# A nanobody against Thermotoga maritima TM_1000

The nanobody covers a largely helical surface of TM_1000, a UPF0332 protein from Thermotoga maritima. Aromatic side chains line this patch, with arginines and a histidine alongside them and a neighbouring loop that exposes its backbone.

Target sequence: MNEKEKIIEYWRRRARECLDDAKLLLKNERLHSAVNRIYYALFYQVSALLLAKGLSFSKHSGVLAAFNREFVKTGKVNKELGKFYNRMFEHRKTGDYGELVEFEEENVKDWIRKAEGFLDAIEKLIEDLKRA

Starting nanobody: AVQLQASGGGFVQPGGSLRLSCAASGFSISVYHMGWFRQAPGKEREFVSYISPSGDSTYYEDSVKGRFTISRDNSKNTVYLQMNSLRAEDTATYYCAALLFADPDDYEEGVYYWGQGTQVTVSS

Predicted starting complex, target first:
């Protein structure tokens, strides 16, 4: 397995681990930490997808821009998944600086469910790129 | 086996210079962002500097800007940190790392491989 393939597989694994961590954090009422892990689950999976197309970025905003340009605007990823990534991106930013943002447990539960669907949808795209 | 071995540390007087090297074995650095971190006794490890895979983008922690220069030579599988105008507060163990991405809010989140450290001591 070449280095690029090792990194893609690492990110796919990290994505699932982060989502599992979010579920554990939710059970322990650590809502801000859970939201952080939800975002990183999406970020790792999208980074794997972009690397499968030969693209990598040093910044979170570069990953966001490339995902929107290459997959959402082209219709390869439906707009609702794109909006979900954008929303989690913004929640991660606001949660990092001690802003007095309160997350609700029911919203975090819903976001975990949406993240599961997101990871599955991106997984299919990664597999399609491998076969092309 | 994967290794990142930092070297070039030592004792130096304030105002002096050192050049750190970090040689990789078991993998190619060419696809990684490379970084330097440091840890002083009793303190948490902190980010020092970062360089993109191509070398086109570099970043520095504020306290080292203008004094430290990161560079890379992908053909030698090595990253460097030139440290000038050293101060007592630069005393630390310095670690290199291979990163998959650089997050200004948590540079360690992007670390994939950690290197072994080299000691830098700046004292009169």
């Amino acid at each position: 397995m070449n280095e690029k393939e090792k990194i893609i597989e690492y990110w796919r694994r990290r994505a699932r681990e982060c989502l599992d961590d979010a579920k554990l954090l939710l059970k322990n009422e650590r809502l801000h930490s859970a939201v952080n892990r939800i975002y990183y689950a999406l970020f790792y999976q999208v980074s794997a997808l972009l690397l499968a197309k030969g693209l990598s970025f040093s910044k979170h905003s570069g990953v966001l821009a490339a995902f929107n340009r290459e997959f959402v605007k082209t219709g390869k990823v439906n707009k609702e998944l794109g909006k979900f990534y954008n929303r989690m991106f913004e929640h991660r930013k606001t949660g990092d600086y001690g802003e007095l943002v309160e997350f609700e447990e029911e919203n975090v539960k819903d976001w975990i469910r949406k993240a599961e669907g997101f990871l599955d949808a991106i997984e299919k795209l990664i597999e399609d790129l491998k076969r092309a | 086996a994967v290794q990142l071995q930092a070297s070039g540390g030592g004792f130096v007087q304030p105002g002096g210079s050192l050049r750190l090297s970090c040689a990789a074995s078991g993998f190619s650095i060419s696809v990684y962002h490379m970084g330097w971190f440091r840890q002083a006794p009793g303190k948490e490890r902190e980010f020092v500097s970062y360089i993109s895979p191509s070398g086109d983008s570099t970043y520095y922690e504020d306290s080292v800007k203008g004094r430290f220069t990161i560079s890379r030579d992908n053909s030698k599988n090595t990253v460097y940190l030139q440290m000038n105008s050293l101060r007592a507060e630069d005393t630390a163990t310095y670690y290199c790392a291979a990163l998959l991405f650089a997050d200004p809010d948590d540079y360690e989140e992007g670390v994939y491989y950690w290197g072994q450290g080299t000691q830098v001591t700046v004292s009169s």

Numbering runs sequentially along each chain and follows no antibody scheme. At the outset the binder's CDR3 makes most of the contacts, while its CDR1 lies against target Glu3, Ile7 and Ser58, and its CDR2 also reaches Ser58.

All structures and outcomes here come from computation, not experiment. Each design adds a mutation to the incumbent, the best design so far, and is compared with it.

## 1. Aspartate 103 to asparagine

Mutating aspartate 103 to asparagine is predicted to lower binding. In the starting CDR3, Asp103 hydrogen-bonds to target Tyr40 and His60 and rests against the histidine. Asparagine has nearly the same shape, but it removes the charge and replaces an acceptor oxygen with a donor group. The mutant cannot be placed reliably on the target, which suggests that the carboxylate matters. Asp103 stays.

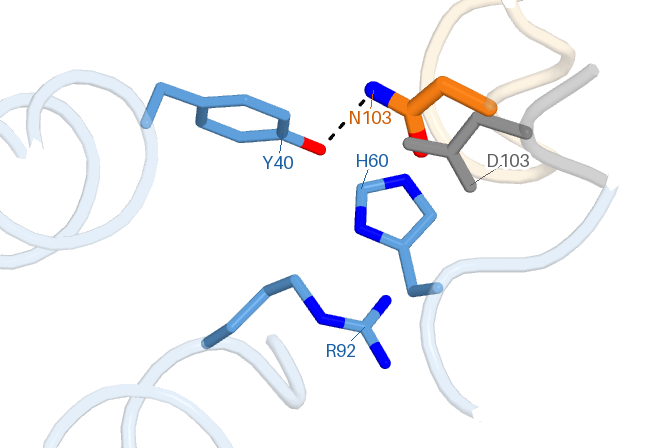
Aspartate 103 to asparagine, with the old side chain in gray, the new one in orange, and target Tyr40, His60 and Arg92 in blue. Only one of the repeated predictions is pictured each time, with dashes for its possible hydrogen bonds; some don't hold up in repeat predictions, and the text doesn't count them.

## 2. Tyrosine 112 to phenylalanine

The tyrosine 112 to phenylalanine variant is modelled as engaging the target more strongly than the incumbent. Either ring at this CDR3 position lies against target Tyr10, so the hydroxyl appears dispensable.

Elsewhere, binder Asp103 gives up its hydrogen bonds to the Tyr40 and His60 side chains. It now bonds to the backbone of target His60, pairs backbone to backbone with Ser58 and leans on Lys59. The gain could reflect the less polar ring, this rearrangement, or both. Phe112 is carried forward.

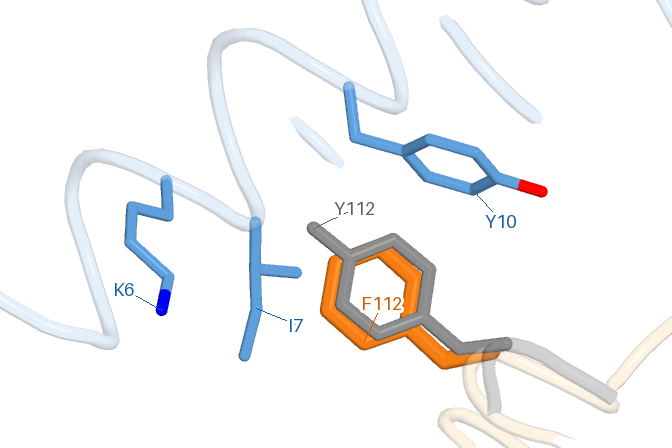
Tyrosine 112 to phenylalanine, beside target Lys6, Ile7 and Tyr10.

## 3. Glutamate 109 to arginine

The glutamate 109 to arginine variant is expected to bind far less avidly than the incumbent. Glu109, in CDR3, forms salt bridges with target Arg14 and Arg37, lies against Tyr40 and Tyr44, and hydrogen-bonds to Tyr44. Arginine would bring a positive charge to a site that is already positive, which probably explains why no convincing complex emerges. Glu109 is retained.

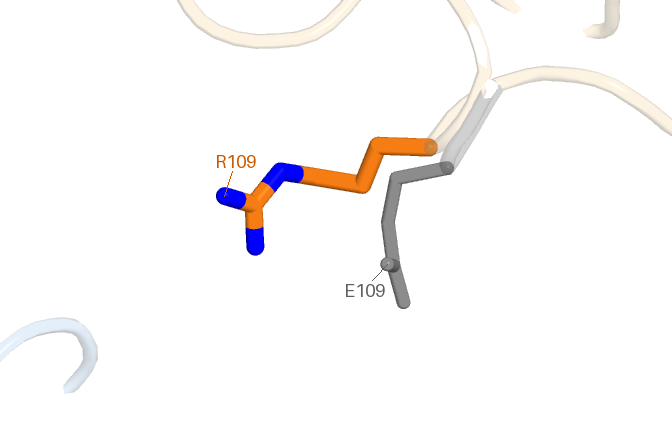
Glutamate 109 to arginine, with the previous binder superimposed on the new pose.

## 4. Leucine 100 to tryptophan

For leucine 100 to tryptophan, the prediction is much looser binding. The CDR3 leucine nestles among target Ile7, Tyr10 and Trp11, whereas the mutant has no dependable position on the target. Tryptophan is also hydrophobic, so the likely trouble is fitting a broad, rigid ring into a space suited to leucine. Leu100 stays.

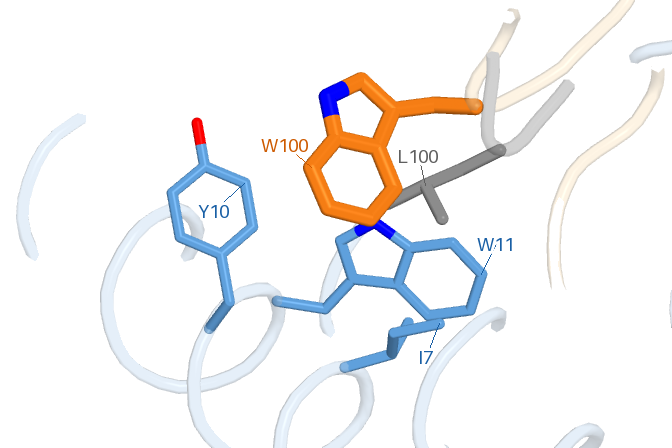
Leucine 100 to tryptophan, with target Ile7, Tyr10 and Trp11.

## 5. Phenylalanine 101 to glutamate

Changing phenylalanine 101 to glutamate is predicted to lower binding sharply. Phe101, in CDR3, sits against target Phe43, Tyr44 and Ser58. Glutamate removes the ring and would put a charge against aromatic surface, presumably shedding water for little return. The modelled complex becomes unreliable, and the mutation is dropped.

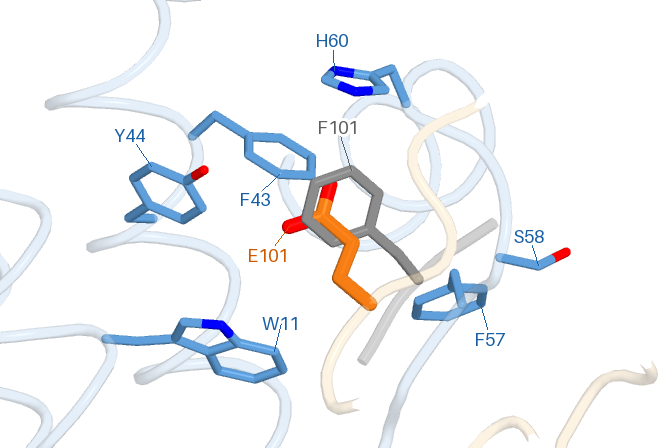
Phenylalanine 101 to glutamate, with target residues including Phe43, Tyr44 and Ser58.

## 6. Aspartate 103 to asparagine

With Phe112 present, the aspartate 103 to asparagine variant is computed to engage the target far less strongly than the incumbent. Binder Asp103 now bonds to the backbone of target Ser58 and His60 and touches Lys59 and His60. Although these contacts differ from the starting ones, the amide again yields no trustworthy complex, pointing to a need for the charge or its acceptor oxygens. The incumbent stands.

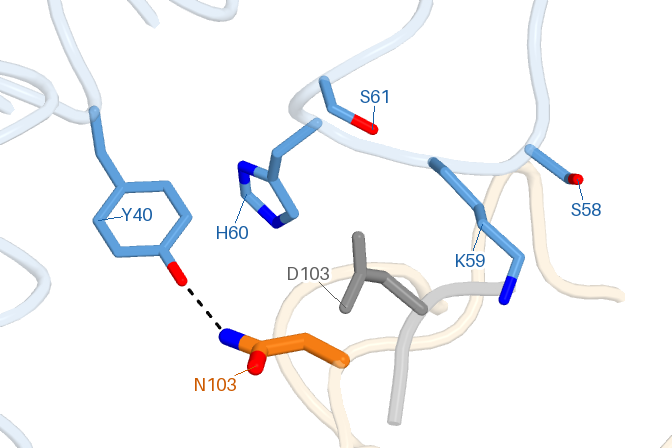
Aspartate 103 to asparagine, near target Tyr40, Ser58, Lys59, His60 and Ser61.

## 7. Tyrosine 50 to threonine

The tyrosine 50 to threonine variant is expected to bind slightly more avidly than the incumbent. Tyr50, in CDR2, only grazes target Ser58 and Lys59, and the smaller threonine makes no lasting contact. Binder Asp103 also loses its backbone hydrogen bond to Ser58. The ring seems unnecessary, but the contacts do not explain the small gain. Thr50 joins Phe112 in the incumbent.

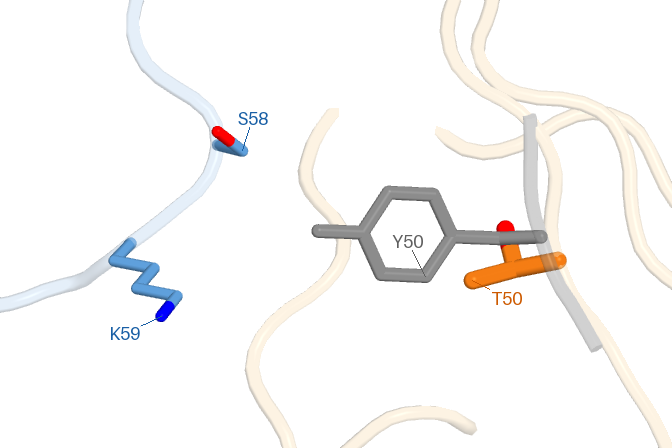
Tyrosine 50 to threonine, with target Ser58 and Lys59.

## 8. Aspartate 103 to histidine

For aspartate 103 to histidine, computed binding is far looser. The aspartate still rests on target Lys59 and His60 and bonds to the His60 backbone. Histidine can form hydrogen bonds too, but it is bulkier and mostly neutral, and either difference could be why the binder finds no well-defined placement. Asp103 is kept.

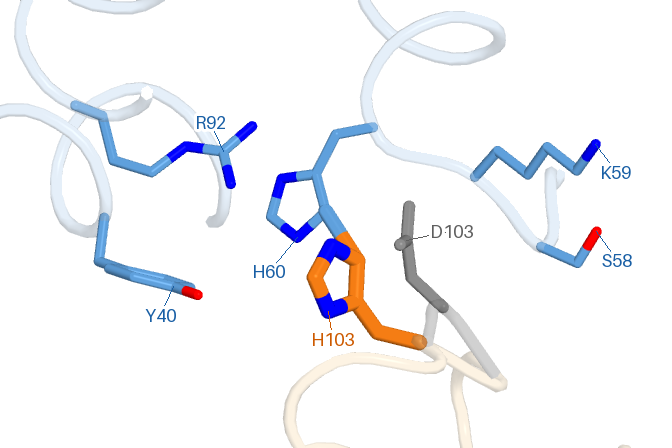
Aspartate 103 to histidine, with target Tyr40, Ser58, Lys59, His60 and Arg92.

## 9. Alanine 102 to histidine

Mutating alanine 102 to histidine is predicted to reduce binding greatly. Ala102 ties CDR3 to the target loop through a main-chain hydrogen bond with the backbone of Ser58. Histidine has the same backbone groups, yet gives no credible complex. Its ring may simply leave too little room for the chains to meet. Ala102 remains.

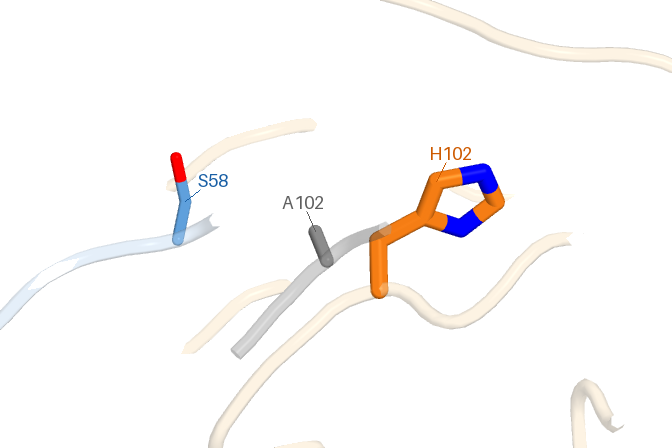
Alanine 102 to histidine, beside target Ser58.

## 10. Phenylalanine 101 to tryptophan

The phenylalanine 101 to tryptophan variant is modelled as engaging the target more strongly than the incumbent. The indole keeps the packing against target Phe43 and Tyr44, though not against Ser58. Binder Asp106 also stops packing against target Tyr40, and binder Glu109 loses a backbone hydrogen bond to Tyr44.

With no new partner to account for the gain, a plausible reading is that the larger ring covers the same aromatic surface better. Trp101 is carried forward.

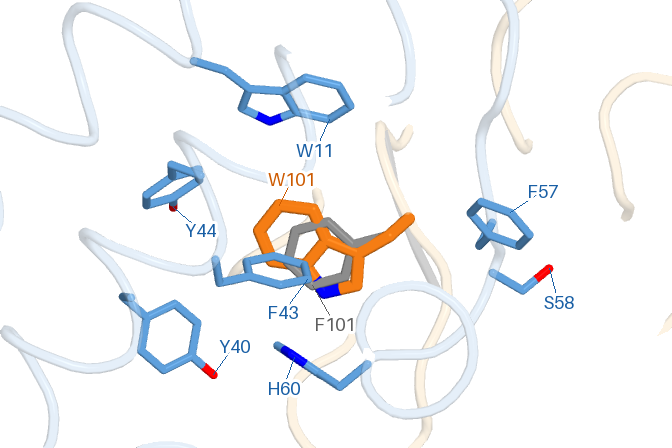
Phenylalanine 101 to tryptophan, among target residues including Trp11, Tyr40, Phe43 and Tyr44.

## 11. Proline 53 to isoleucine

The proline 53 to isoleucine variant is predicted, with some doubt, to bind less avidly than the incumbent. Pro53, in CDR2, has no persistent target contact, while isoleucine just brushes target Ser56. Binder Pro104 and Phe112 gain packing against target Lys59 and Lys6 respectively, and binder Tyr113 hydrogen-bonds to target Glu3. These additions do not explain a loss; perhaps proline helps hold CDR2 in shape. Pro53 stays.

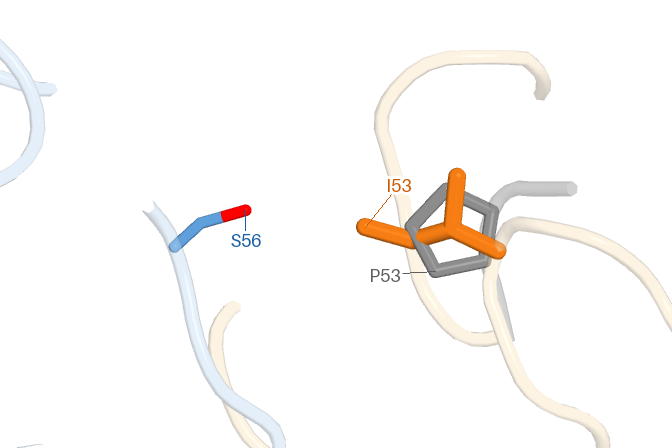
Proline 53 to isoleucine, beside target Ser56.

## 12. Alanine 102 to proline

For alanine 102 to proline, the expectation is much looser binding. Proline lacks an amide hydrogen and restricts the main chain, and either feature could disrupt the backbone pairing of Ala102 with target Ser58. No reliable bound arrangement is found, and alanine is retained.

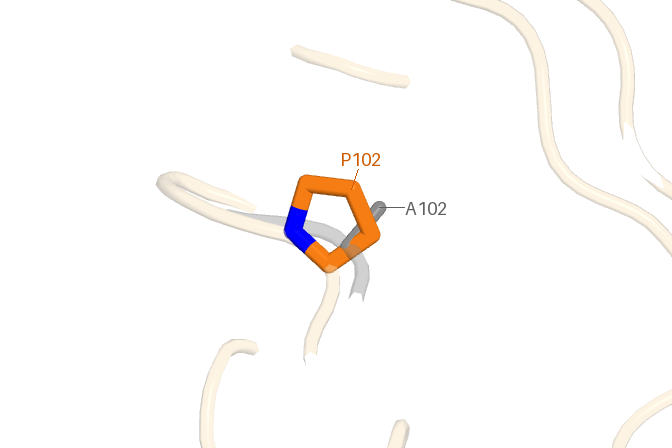
Alanine 102 to proline, with the previous binder superimposed on the new pose.

## 13. Aspartate 103 to leucine

Changing aspartate 103 to leucine is predicted to lower binding steeply. Leucine branches much as aspartate does and might in principle lie against target Lys59 and His60, but its side chain cannot hydrogen-bond to the His60 backbone. The binder's placement becomes uncertain, consistent with a site that needs more than shape. The incumbent is unchanged.

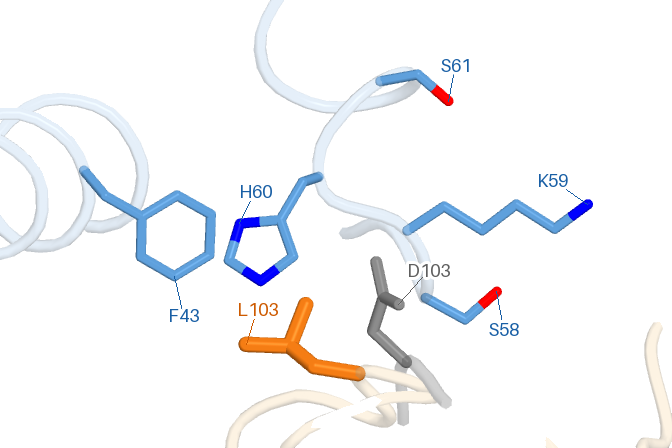
Aspartate 103 to leucine, with target Phe43, Ser58, Lys59, His60 and Ser61.

## 14. Aspartate 103 to asparagine

Alongside Thr50, Trp101 and Phe112, aspartate 103 to asparagine gives a variant computed to engage the target far less strongly than the incumbent. Where aspartate holds against target Lys59 and His60, asparagine again leaves the complex ill-defined. The gains elsewhere apparently cannot make up for the carboxylate, and Asp103 stays.

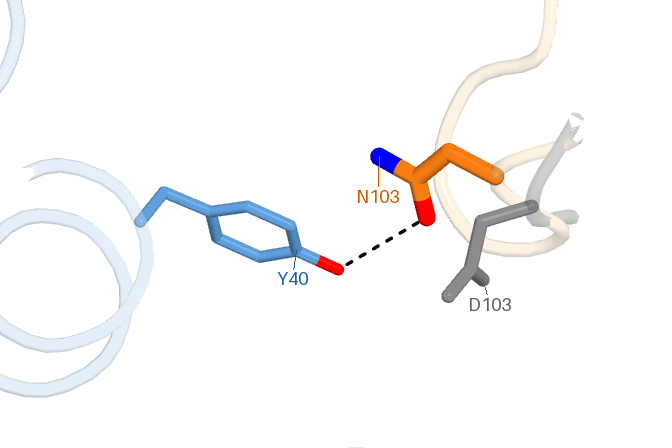
Aspartate 103 to asparagine, with the previous binder superimposed on the new pose and target Tyr40 drawn.

## The resulting design

The best design overall combines tyrosine 50 to threonine, phenylalanine 101 to tryptophan and tyrosine 112 to phenylalanine. Its predicted binding is far better than that of the starting nanobody, with moderate confidence in the modelled interface.

Final sequence: AVQLQASGGGFVQPGGSLRLSCAASGFSISVYHMGWFRQAPGKEREFVSTISPSGDSTYYEDSVKGRFTISRDNSKNTVYLQMNSLRAEDTATYYCAALLWADPDDYEEGVFYWGQGTQVTVSS

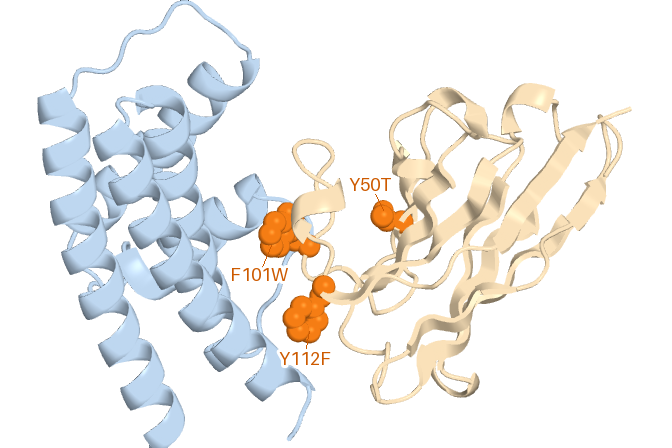
The final complex, with the target in pale blue, the binder in pale orange, and binder Thr50, Trp101 and Phe112 as orange spheres.

## What this target wants from a binder

The predictions favor a CDR3 with hydrophobic side chains sized to each site: leucine at 100 against target Ile7, Tyr10 and Trp11, tryptophan at 101 against Phe43 and Tyr44, and phenylalanine at 112 against Tyr10. They also favor a small alanine at 102, pairing with the target's Ser58 backbone, aspartate at 103 at the His60 backbone, and glutamate at 109 facing Arg37.

In the final model, binder Val31, Tyr32 and His33 add CDR1 contacts, binder Asp105 forms a salt bridge with target Arg92, and binder Asp106 hydrogen-bonds to target Tyr40 and His60, although no mutation tests these positions. CDR2 contributes little directly, with a slight preference for threonine at 50 and a tentative one for proline at 53.

The changes the predictions advise against are tryptophan at 100, a negative charge at 101, a bulky residue or proline at 102, charge reversal at 109, and replacing the aspartate at 103, even with something as similar as asparagine.